An antibody Fv against a Streptomyces PqqD family protein

The surface this antibody covers is mostly helical, with a little loop at its edges. It mixes aromatic and aliphatic side chains with polar and acidic ones. It belongs to a PqqD family protein from Streptomyces, and the sequence used here may be just one domain of that protein.

The target sequence: MFYRISEDLVWIAEEGEVRMYDAASGEFRTLNSTAAEVWPLLAEGATTEAICTEMARRYAPEDPDWGAQVAQDVRTFLAGLAEEGIVTEEEQSVAAEGAS

The starting Fv, with its heavy (VH) and light (VL) variable domains: VH: DVQLQESGPSLVKPSQTLSLTCSVTGDLIPHYDASWIRKFPGNRLEYMGYVSIFGRGLYNPSLKSRISITRDTSKNQYYLDLNSVTTEDTATYYCANNFMAYWGQGTLVTVSA VL: DIVLTQSPATLSVTPGNSVSLSCRASQSVRDKLHWYQQKSHESPRLLIKAASTLLSGIPSRFSGSGSGTDFTLSINSVETEDFGMYFCQQHVDTPSTFGGGTKLEIK

Backbone model:
Amino acid sequence: MFYRISEDLVWIAEEGEVRMYDAASGEFRTLNSTAAEVWPLLAEGATTEAICTEMARRYAPEDPDWGAQVAQDVRTFLAGLAEEGIVTEEEQSVAAEGAS
Amino acid sequence: DVQLQESGPSLVKPSQTLSLTCSVTGDLIPHYDASWIRKFPGNRLEYMGYVSIFGRGLYNPSLKSRISITRDTSKNQYYLDLNSVTTEDTATYYCANNFMAYWGQGTLVTVSA
Amino acid sequence: DIVLTQSPATLSVTPGNSVSLSCRASQSVRDKLHWYQQKSHESPRLLIKAASTLLSGIPSRFSGSGSGTDFTLSINSVETEDFGMYFCQQHVDTPSTFGGGTKLEIK
Repeated sequence: MFYRISEDLVWIAEEGEVRMYDAASGEFRTLNSTAAEVWPLLAEGATTEAICTEMARRYAPEDPDWGAQVAQDVRTFLAGLAEEGIVTEEEQSVAAEGAS
Repeated sequence: DVQLQESGPSLVKPSQTLSLTCSVTGDLIPHYDASWIRKFPGNRLEYMGYVSIFGRGLYNPSLKSRISITRDTSKNQYYLDLNSVTTEDTATYYCANNFMAYWGQGTLVTVSA
Repeated sequence: DIVLTQSPATLSVTPGNSVSLSCRASQSVRDKLHWYQQKSHESPRLLIKAASTLLSGIPSRFSGSGSGTDFTLSINSVETEDFGMYFCQQHVDTPSTFGGGTKLEIK
């Protein structure tokens, strides 16, 4: 499973922030701090599991139970983006898309 | 080493908002989560909720309408706001982080007219 | 809410003897059961996570066992520094909940 960015979203990732404009809604949003770390992984086509693993490695490298909590928080964050229409959940990874 | 310290009023009147601050110092600053736990008279512990590494508050449903847990990562501080308190909210309040491996000393808050 | 029932409520023991403290959950918490110690005038201290994993710095006389609904904290050869309150906590389901505690006191 992975999340694909909405075709109506224009975004720029710079210096720990992701600034976004959703052409469908006309709204601006900004991701910062930890949320801005997730976005590049998602934009490169990483699977949900790969994103969870990497974030757990960053924030809970030596504690599997803490890592599981981090992973759950990542999933909740991504689901929230999907509810807002920023991303759409899909059934298989398209790893080649992140390379371009 | 990590140190957590709760601060705020020790006496709050019924119907007011209880506001507490948890200040974190030491080498574990990169951990951006915090939980709030309270201990009632009679040694009952209640998990109140936490703020995630993404800044999202996740709350005990019994408190959901009254509670807010937030953070300011630039100050290494975490905040608890509990609205509309009653005498039943009298307790010792603790903050904790790193999946509750590190706890503050606790602060007693009495709710009394 | 998952209810955790600790027994006994108070346990009197002579230093040097061994004890076991019980925690029973109202439904399965798998192995996501944690044990805390709270001595007088101190904050809770995490002793054991995930039923049986002893934290670094905790004396080896402490051990935990169980899974599902029935859990035990054991202290071999109780020392005077061990007296105080012991709490179990589940963190498998929201809200996380604590047991009512067992007071370990000198006999």

All the structures and binding outcomes below come from computation, and none comes from an experiment. Numbering runs sequentially along each chain and follows no antibody scheme. Binder residues are marked VH or VL. A script picks the mutations, and each variant is built on and compared with the best design so far, the incumbent. At the outset that is the starting Fv, which the model cannot place on the target with any certainty.

1. What does VH His31→Lys do in CDR-H1? With the starting placement so uncertain, the histidine has no contacts we can trust. The variant is predicted to bind better and becomes the incumbent. The Fv now takes up a definite position, with the lysine brushing target Tyr59. So light a contact hardly explains the gain, though a positive charge may suit this acidic target.

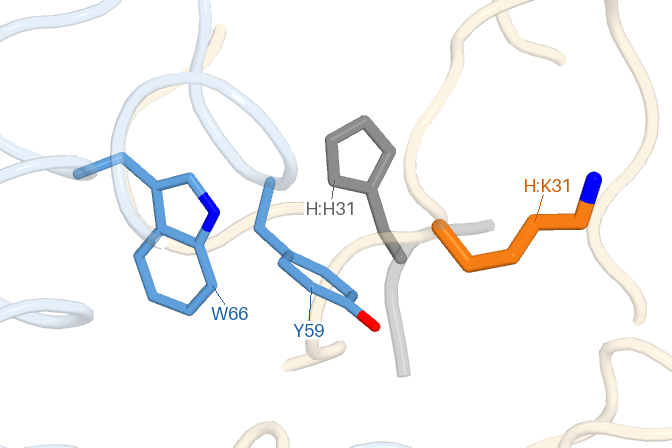
VH His31→Lys near target Tyr59 and Trp66, with the old side chain gray, the new one orange and target residues blue, as in all the close-ups. Only one of the repeated predictions is pictured each time, with dashes for its possible hydrogen bonds; only those that persist from model to model count as bonds in the text.

2. How does VH Asn98→Val fare in CDR-H3? The asparagine rests against target Trp66. Predicted binding is reduced, and the model no longer settles on a placement. Valine is a chemically reasonable neighbor for a tryptophan, so the contacts offer no clear reason, and the result may be particular to the surrounding residues in this design.

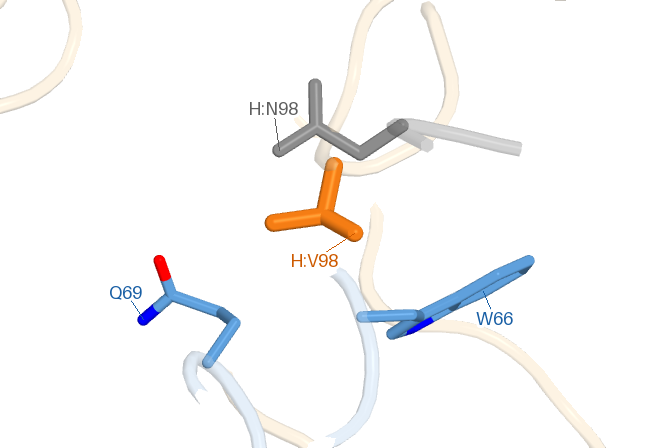
VH Asn98→Val, shown with target Trp66 and Gln69.

3. What comes of VH Pro30→Val + Tyr32→Phe + Phe54→Ser + Asn97→Val? VH Pro30 has no consistent partner, VH Tyr32 grazes target Tyr59, and VH Asn97 grazes target Trp66. VH Phe54 nestles among target Thr34, Ala35, Val38, Asp73, Val74 and Phe77. The result is a large predicted loss, with no reliable docking. Replacing a ring in a largely hydrophobic pocket with a small polar serine is the obvious suspect, but the mutations arrive together and none can be singled out.

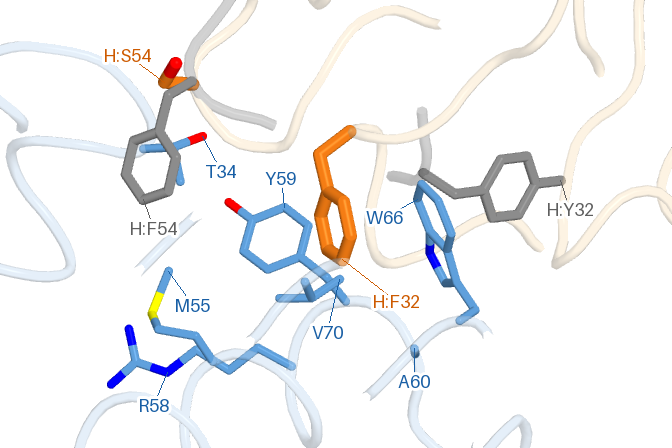
VH Phe54→Ser and Tyr32→Phe, with the variant laid onto the earlier design's pose near target Thr34, Tyr59, Trp66 and Val70.

4. What about VL Lys49→Asn, a framework mutation? The lysine sits just within reach of target Glu62, Asp63 and Asp65. This variant is predicted to bind far worse, and its position on the target becomes uncertain. Opposite charges attract without tight packing, so the likely cost is the removal of a positive charge facing an acidic stretch.

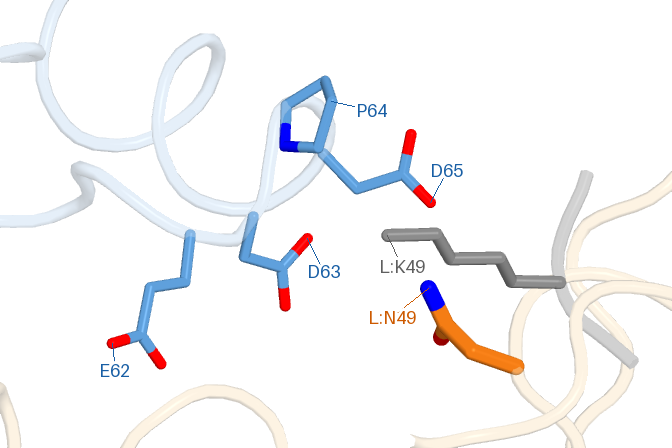
VL Lys49→Asn beside target Glu62, Asp63, Pro64 and Asp65.

5. Does VH Leu28→Ser change anything? This CDR-H1 leucine makes no lasting contact with the target. The mutation is predicted to impair binding, leaving the complex poorly defined. No lost contact accounts for that, but the leucine may help hold its own loop in shape.

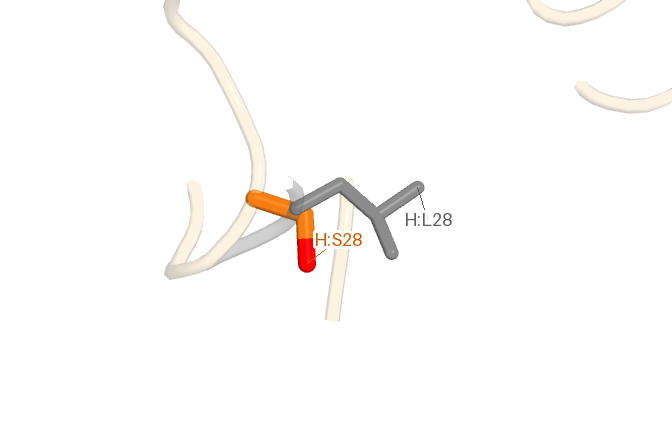
VH Leu28→Ser, with the variant laid onto the earlier design's pose and no target residue close enough to draw.

6. What happens with VH Met100→Tyr? The methionine, in CDR-H3, also has no regular partner on the target. The outcome is a predicted loss, and no dependable placement emerges. The contacts are silent on why. One possibility is that a rigid ring fits the base of the loop less well than a flexible chain does.

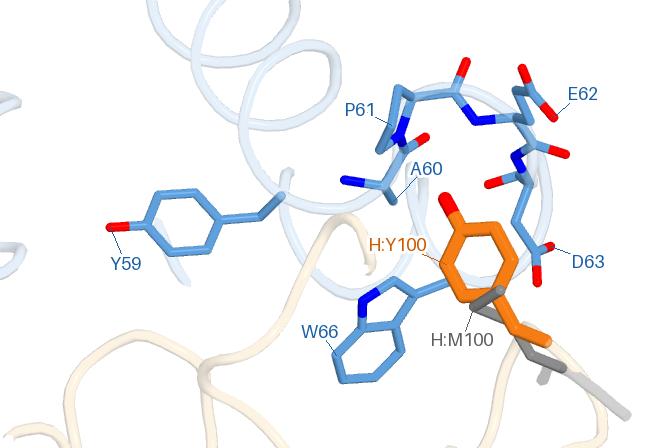
VH Met100→Tyr, with the variant laid onto the earlier design's pose near target Tyr59, Glu62, Asp63 and Trp66.

7. How does VH Asn98→Ile compare with the incumbent? The residue replaced is again the asparagine lying on target Trp66. Predicted binding is reduced, and the docking is unresolved. Isoleucine and valine both branch close to the backbone, which this loop may accommodate poorly in its present setting.

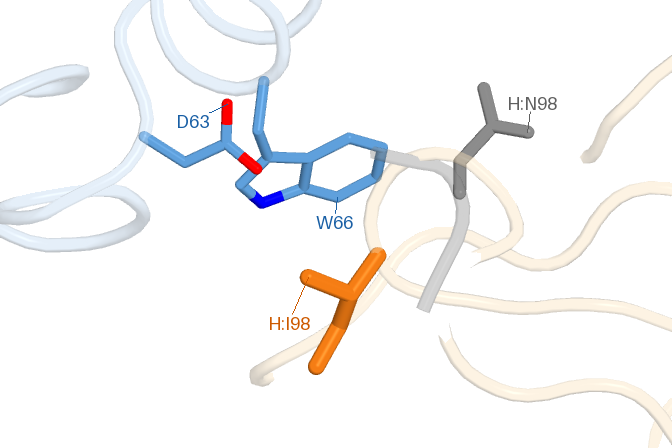
VH Asn98→Ile, shown with target Asp63 and Trp66.

8. What is the effect of VH Phe99→Gln? This CDR-H3 ring lies against target Asp63, Asp65 and Trp66. The variant is predicted to bind much worse, and the model loses track of where it sits. A polar amide is probably a poor substitute for a nonpolar side chain covering the tryptophan.

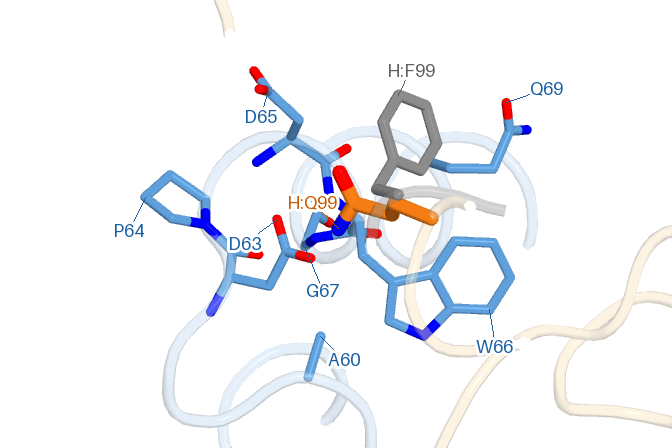
VH Phe99→Gln, with the variant laid onto the earlier design's pose near target Asp63, Asp65, Trp66 and Gln69.

9. Where does VH Pro30→Leu + Ser52→Phe + Phe99→Gln + VL His91→Ser lead? VH Pro30 stays clear of the target, VH Ser52 meets target Asp73, VH Phe99 covers target Asp63, Asp65 and Trp66, and VL His91 skims target Gln69. The combination brings a large predicted loss and no trustworthy complex. The glutamine is costly alone and could be enough to explain this, so we learn little about the other mutations.

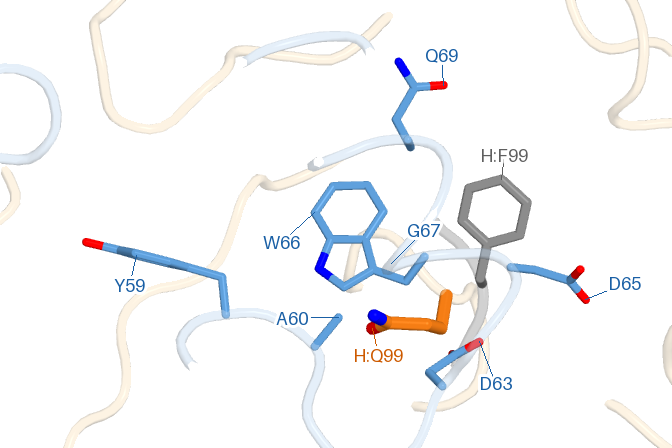
VH Phe99→Gln in this combined variant, laid onto the earlier design's pose near target Asp63, Asp65, Trp66 and Gln69.

10. What follows from VH Tyr50→Phe in CDR-H2? The tyrosine leans on target Gln69 and forms hydrogen bonds with it and with target Asp73. Predicted binding is sharply reduced, and the Fv has no settled position. Phenylalanine keeps the ring and lacks only the hydroxyl, which points to hydrogen bonding as the thing this polar part of the site needs.

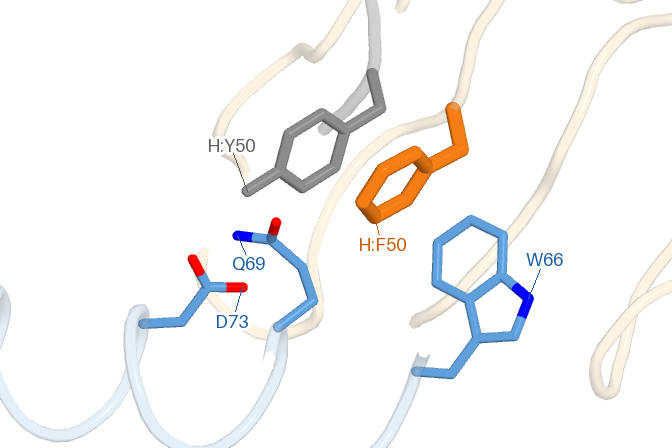
VH Tyr50→Phe, shown with target Trp66, Gln69 and Asp73.

11. How does VH Ser52→Gln turn out? The small CDR-H2 serine sits against target Asp73. The variant is predicted to bind worse, with its placement in doubt. Glutamine is also polar but considerably longer, so the space beside the aspartate may be too tight for it.

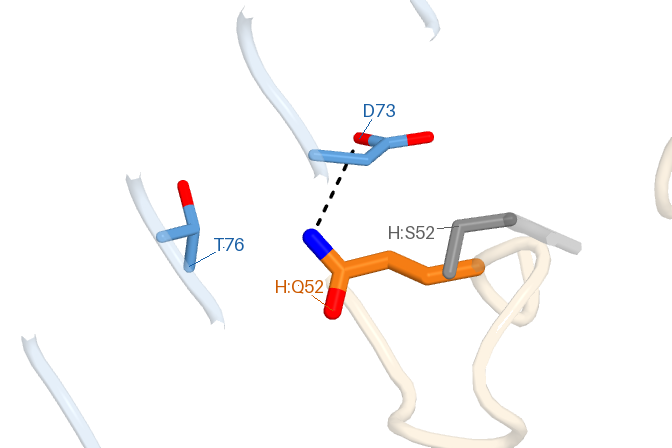
VH Ser52→Gln next to target Asp73 and Thr76.

12. What does VH Arg56→Ile do to CDR-H2? The arginine lies along target Thr76. The mutation is predicted to improve binding, and this variant takes over as the incumbent. The isoleucine rests on target Phe77, part of the pocket around VH Phe54. A compact hydrophobic side chain plausibly suits that rim better than a long charged one that forms no salt bridge.

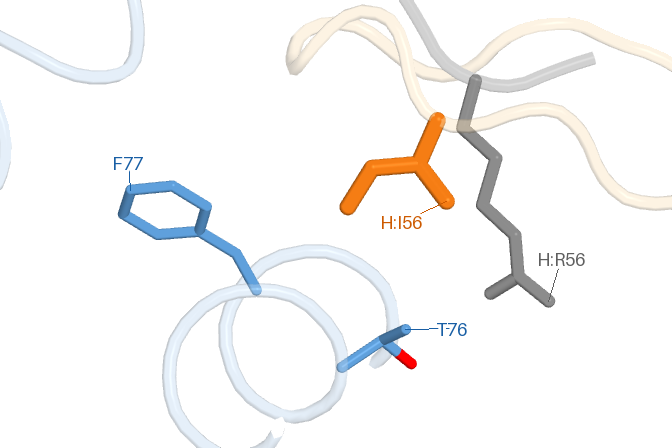
VH Arg56→Ile, shown with target Thr76 and Phe77.

13. What about VH Phe99→Leu? In the current incumbent, the phenylalanine contacts target Trp66 and Gln69. The answer is a large predicted gain, and the leucine is carried forward. It touches target Asp65 as well as Trp66 and Gln69, while over in CDR-H2, VH Ile53 gains contact with target Trp66 and Val70. Taken with the glutamine result, this suggests that the position needs a nonpolar side chain, and that one smaller than a ring lets the Fv seat more closely.

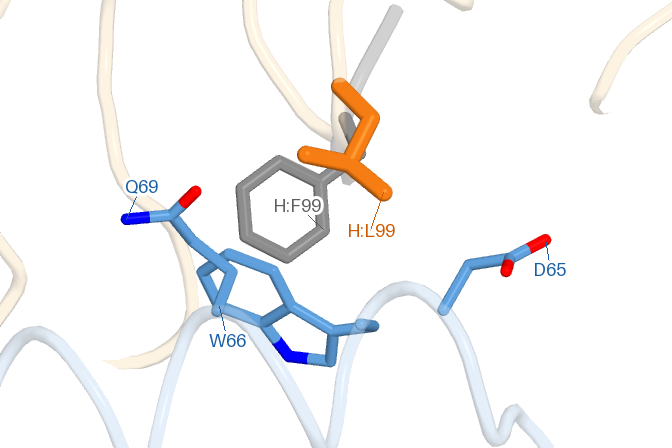
VH Phe99→Leu beside target Asp65, Trp66 and Gln69.

14. What is the net effect of VH Lys31→Ser + Ile53→Ala + Ile56→Arg + Leu99→Gln? VH Lys31 has a backbone hydrogen bond to target Trp66. VH Ile53 has one to target Thr34 and also presses on target Thr34, Tyr59, Trp66 and Val70. VH Ile56 meets target Phe77, and VH Leu99 meets target Asp65, Trp66 and Gln69. The variant is predicted to bind far worse and cannot be placed reliably. It overwrites every mutation kept so far and trims a well-packed isoleucine, so lost nonpolar contact is a likely cause, though the blame cannot be divided up.

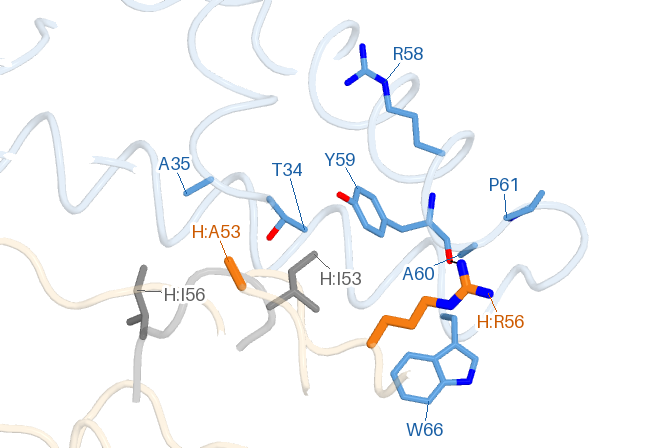
VH Ile53→Ala and Ile56→Arg, with target residues including Thr34, Ala35, Tyr59 and Trp66.

15. How does VH Ile29→Ser + Tyr32→Trp + Ser52→Thr + Asn98→Val fare? VH Ile29 has no stable contact, VH Tyr32 lies on target Trp66, VH Ser52 meets target Asp73, and VH Asn98 now only grazes target Asp63. Predicted binding is improved, and all four mutations pass into the new incumbent. VH Trp32 and Val98 both rest on target Trp66, VH Thr52 stays against target Asp73, and VH Ser29 remains out of contact. Meanwhile VH Tyr50 gives up its hydrogen bond to target Asp73, VH Ile53 leaves target Val70, and VH Leu99 leaves target Gln69. Better enclosure of the target's tryptophan may outweigh those losses, but no single mutation can take the credit. The valine that brings a predicted loss in variant 2 is at least tolerated among these different neighbors.

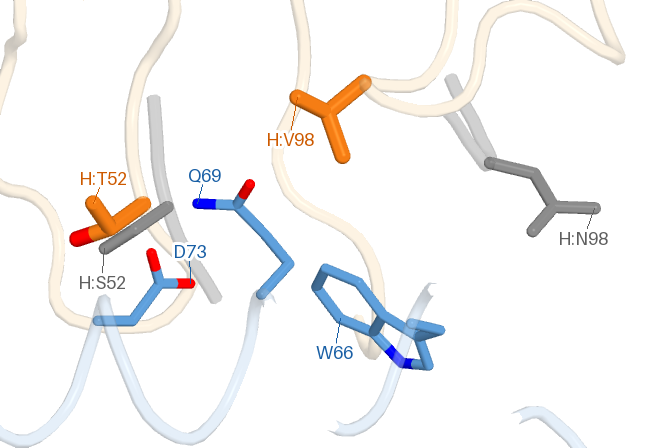
VH Asn98→Val and Ser52→Thr, with the old binder laid onto the new pose near target Trp66, Gln69 and Asp73.

16. What happens with VH Trp32→Val? The tryptophan lies against target Trp66. This mutation is predicted to impair binding severely. The valine makes no sustained contact with the target, and although VH Tyr50 recovers its hydrogen bond to target Asp73, that does not compensate. The position seems to need the reach and broad face of an aromatic ring, which tyrosine and tryptophan both supply.

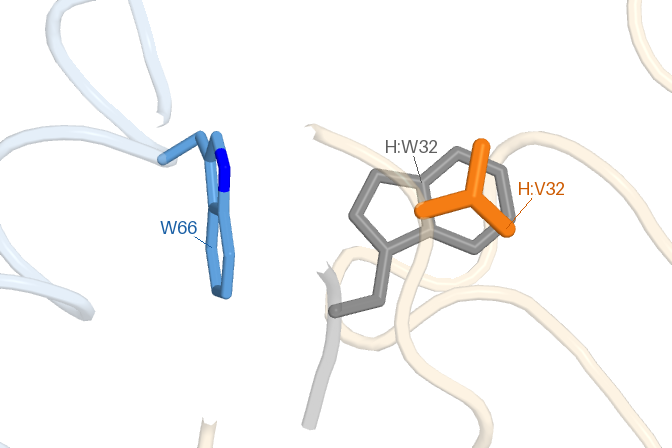
VH Trp32→Val beside target Trp66.

17. What does VH Ile53→Val do? The isoleucine contacts target Thr34, Tyr59 and Trp66, and its backbone forms a hydrogen bond with target Thr34. The result is a large predicted loss. Valine keeps the hydrogen bond and the packing at target Thr34, but no longer reaches target Tyr59 or Trp66. Being one carbon shorter, it apparently leaves a gap against those rings.

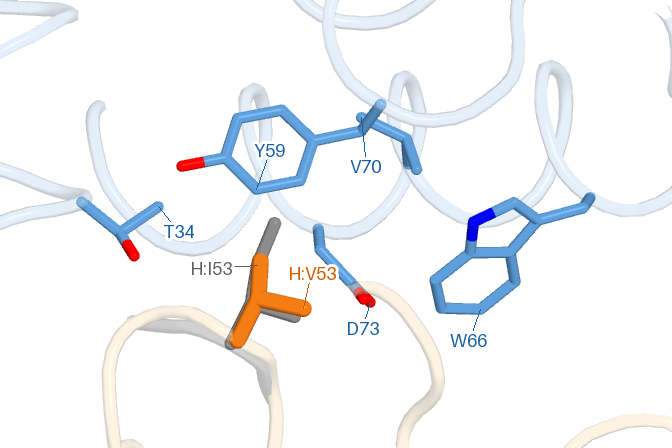
VH Ile53→Val among target Thr34, Tyr59, Trp66, Val70 and Asp73.

The best design overall is variant 15, which is predicted to bind far better than the starting Fv and has a well-defined modelled interface. It carries VH Ile29→Ser + His31→Lys + Tyr32→Trp + Ser52→Thr + Arg56→Ile + Asn98→Val + Phe99→Leu, with VL unchanged.

Its sequence: VH: DVQLQESGPSLVKPSQTLSLTCSVTGDLSPKWDASWIRKFPGNRLEYMGYVTIFGIGLYNPSLKSRISITRDTSKNQYYLDLNSVTTEDTATYYCANVLMAYWGQGTLVTVSA VL: DIVLTQSPATLSVTPGNSVSLSCRASQSVRDKLHWYQQKSHESPRLLIKAASTLLSGIPSRFSGSGSGTDFTLSINSVETEDFGMYFCQQHVDTPSTFGGGTKLEIK

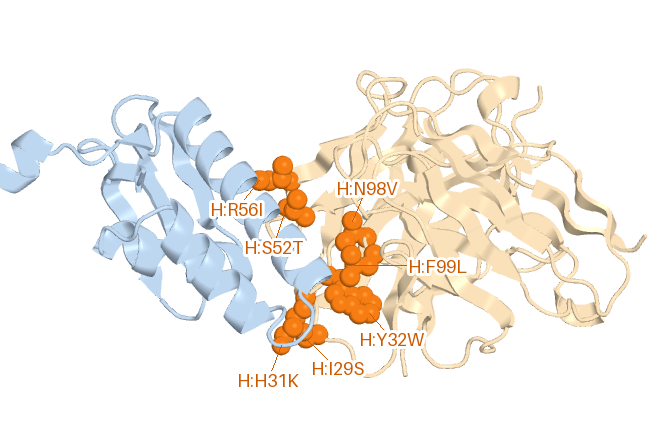
The whole final complex, with the target pale blue, the binder pale orange and the side chains that differ from the start as orange spheres.

So what does this target want from a binder? The predictions favor close, mostly nonpolar packing around target Trp66. That means a large aromatic at VH 32, the full length of isoleucine at VH 53, and leucine in preference to phenylalanine at VH 99. VH Val98 joins this cluster, though its value appears to depend on context, and VH Lys31 rests on nearby target Tyr59.

A second hydrophobic patch holds VH Phe54, in the pocket lined by target Thr34, Ala35, Val38, Met55, Asp73, Val74 and Phe77. That ring is never mutated alone, so the case for it rests mainly on its contacts. At the rim, by target Thr76 and Phe77, the predictions prefer isoleucine to arginine at VH 56.

On the polar side, they favor a tyrosine at VH 50 to hydrogen-bond with target Gln69, a small serine or threonine at VH 52, and positive charge facing target Asp65. In the final model both VL Lys32 and VL Lys49 form salt bridges with that aspartate. VH Asp33 touches target Trp66 but sits near the like charge of target Asp73, a possible weakness that goes untested.

The predictions argue against shrinking VH 32 or 53, putting glutamine at VH 52 or 99, and removing the hydroxyl of VH Tyr50 or the charge of VL Lys49. They also counsel care with VH Leu28 and Met100, where the substitutions tried reduce predicted binding even though neither residue keeps a hold on the target.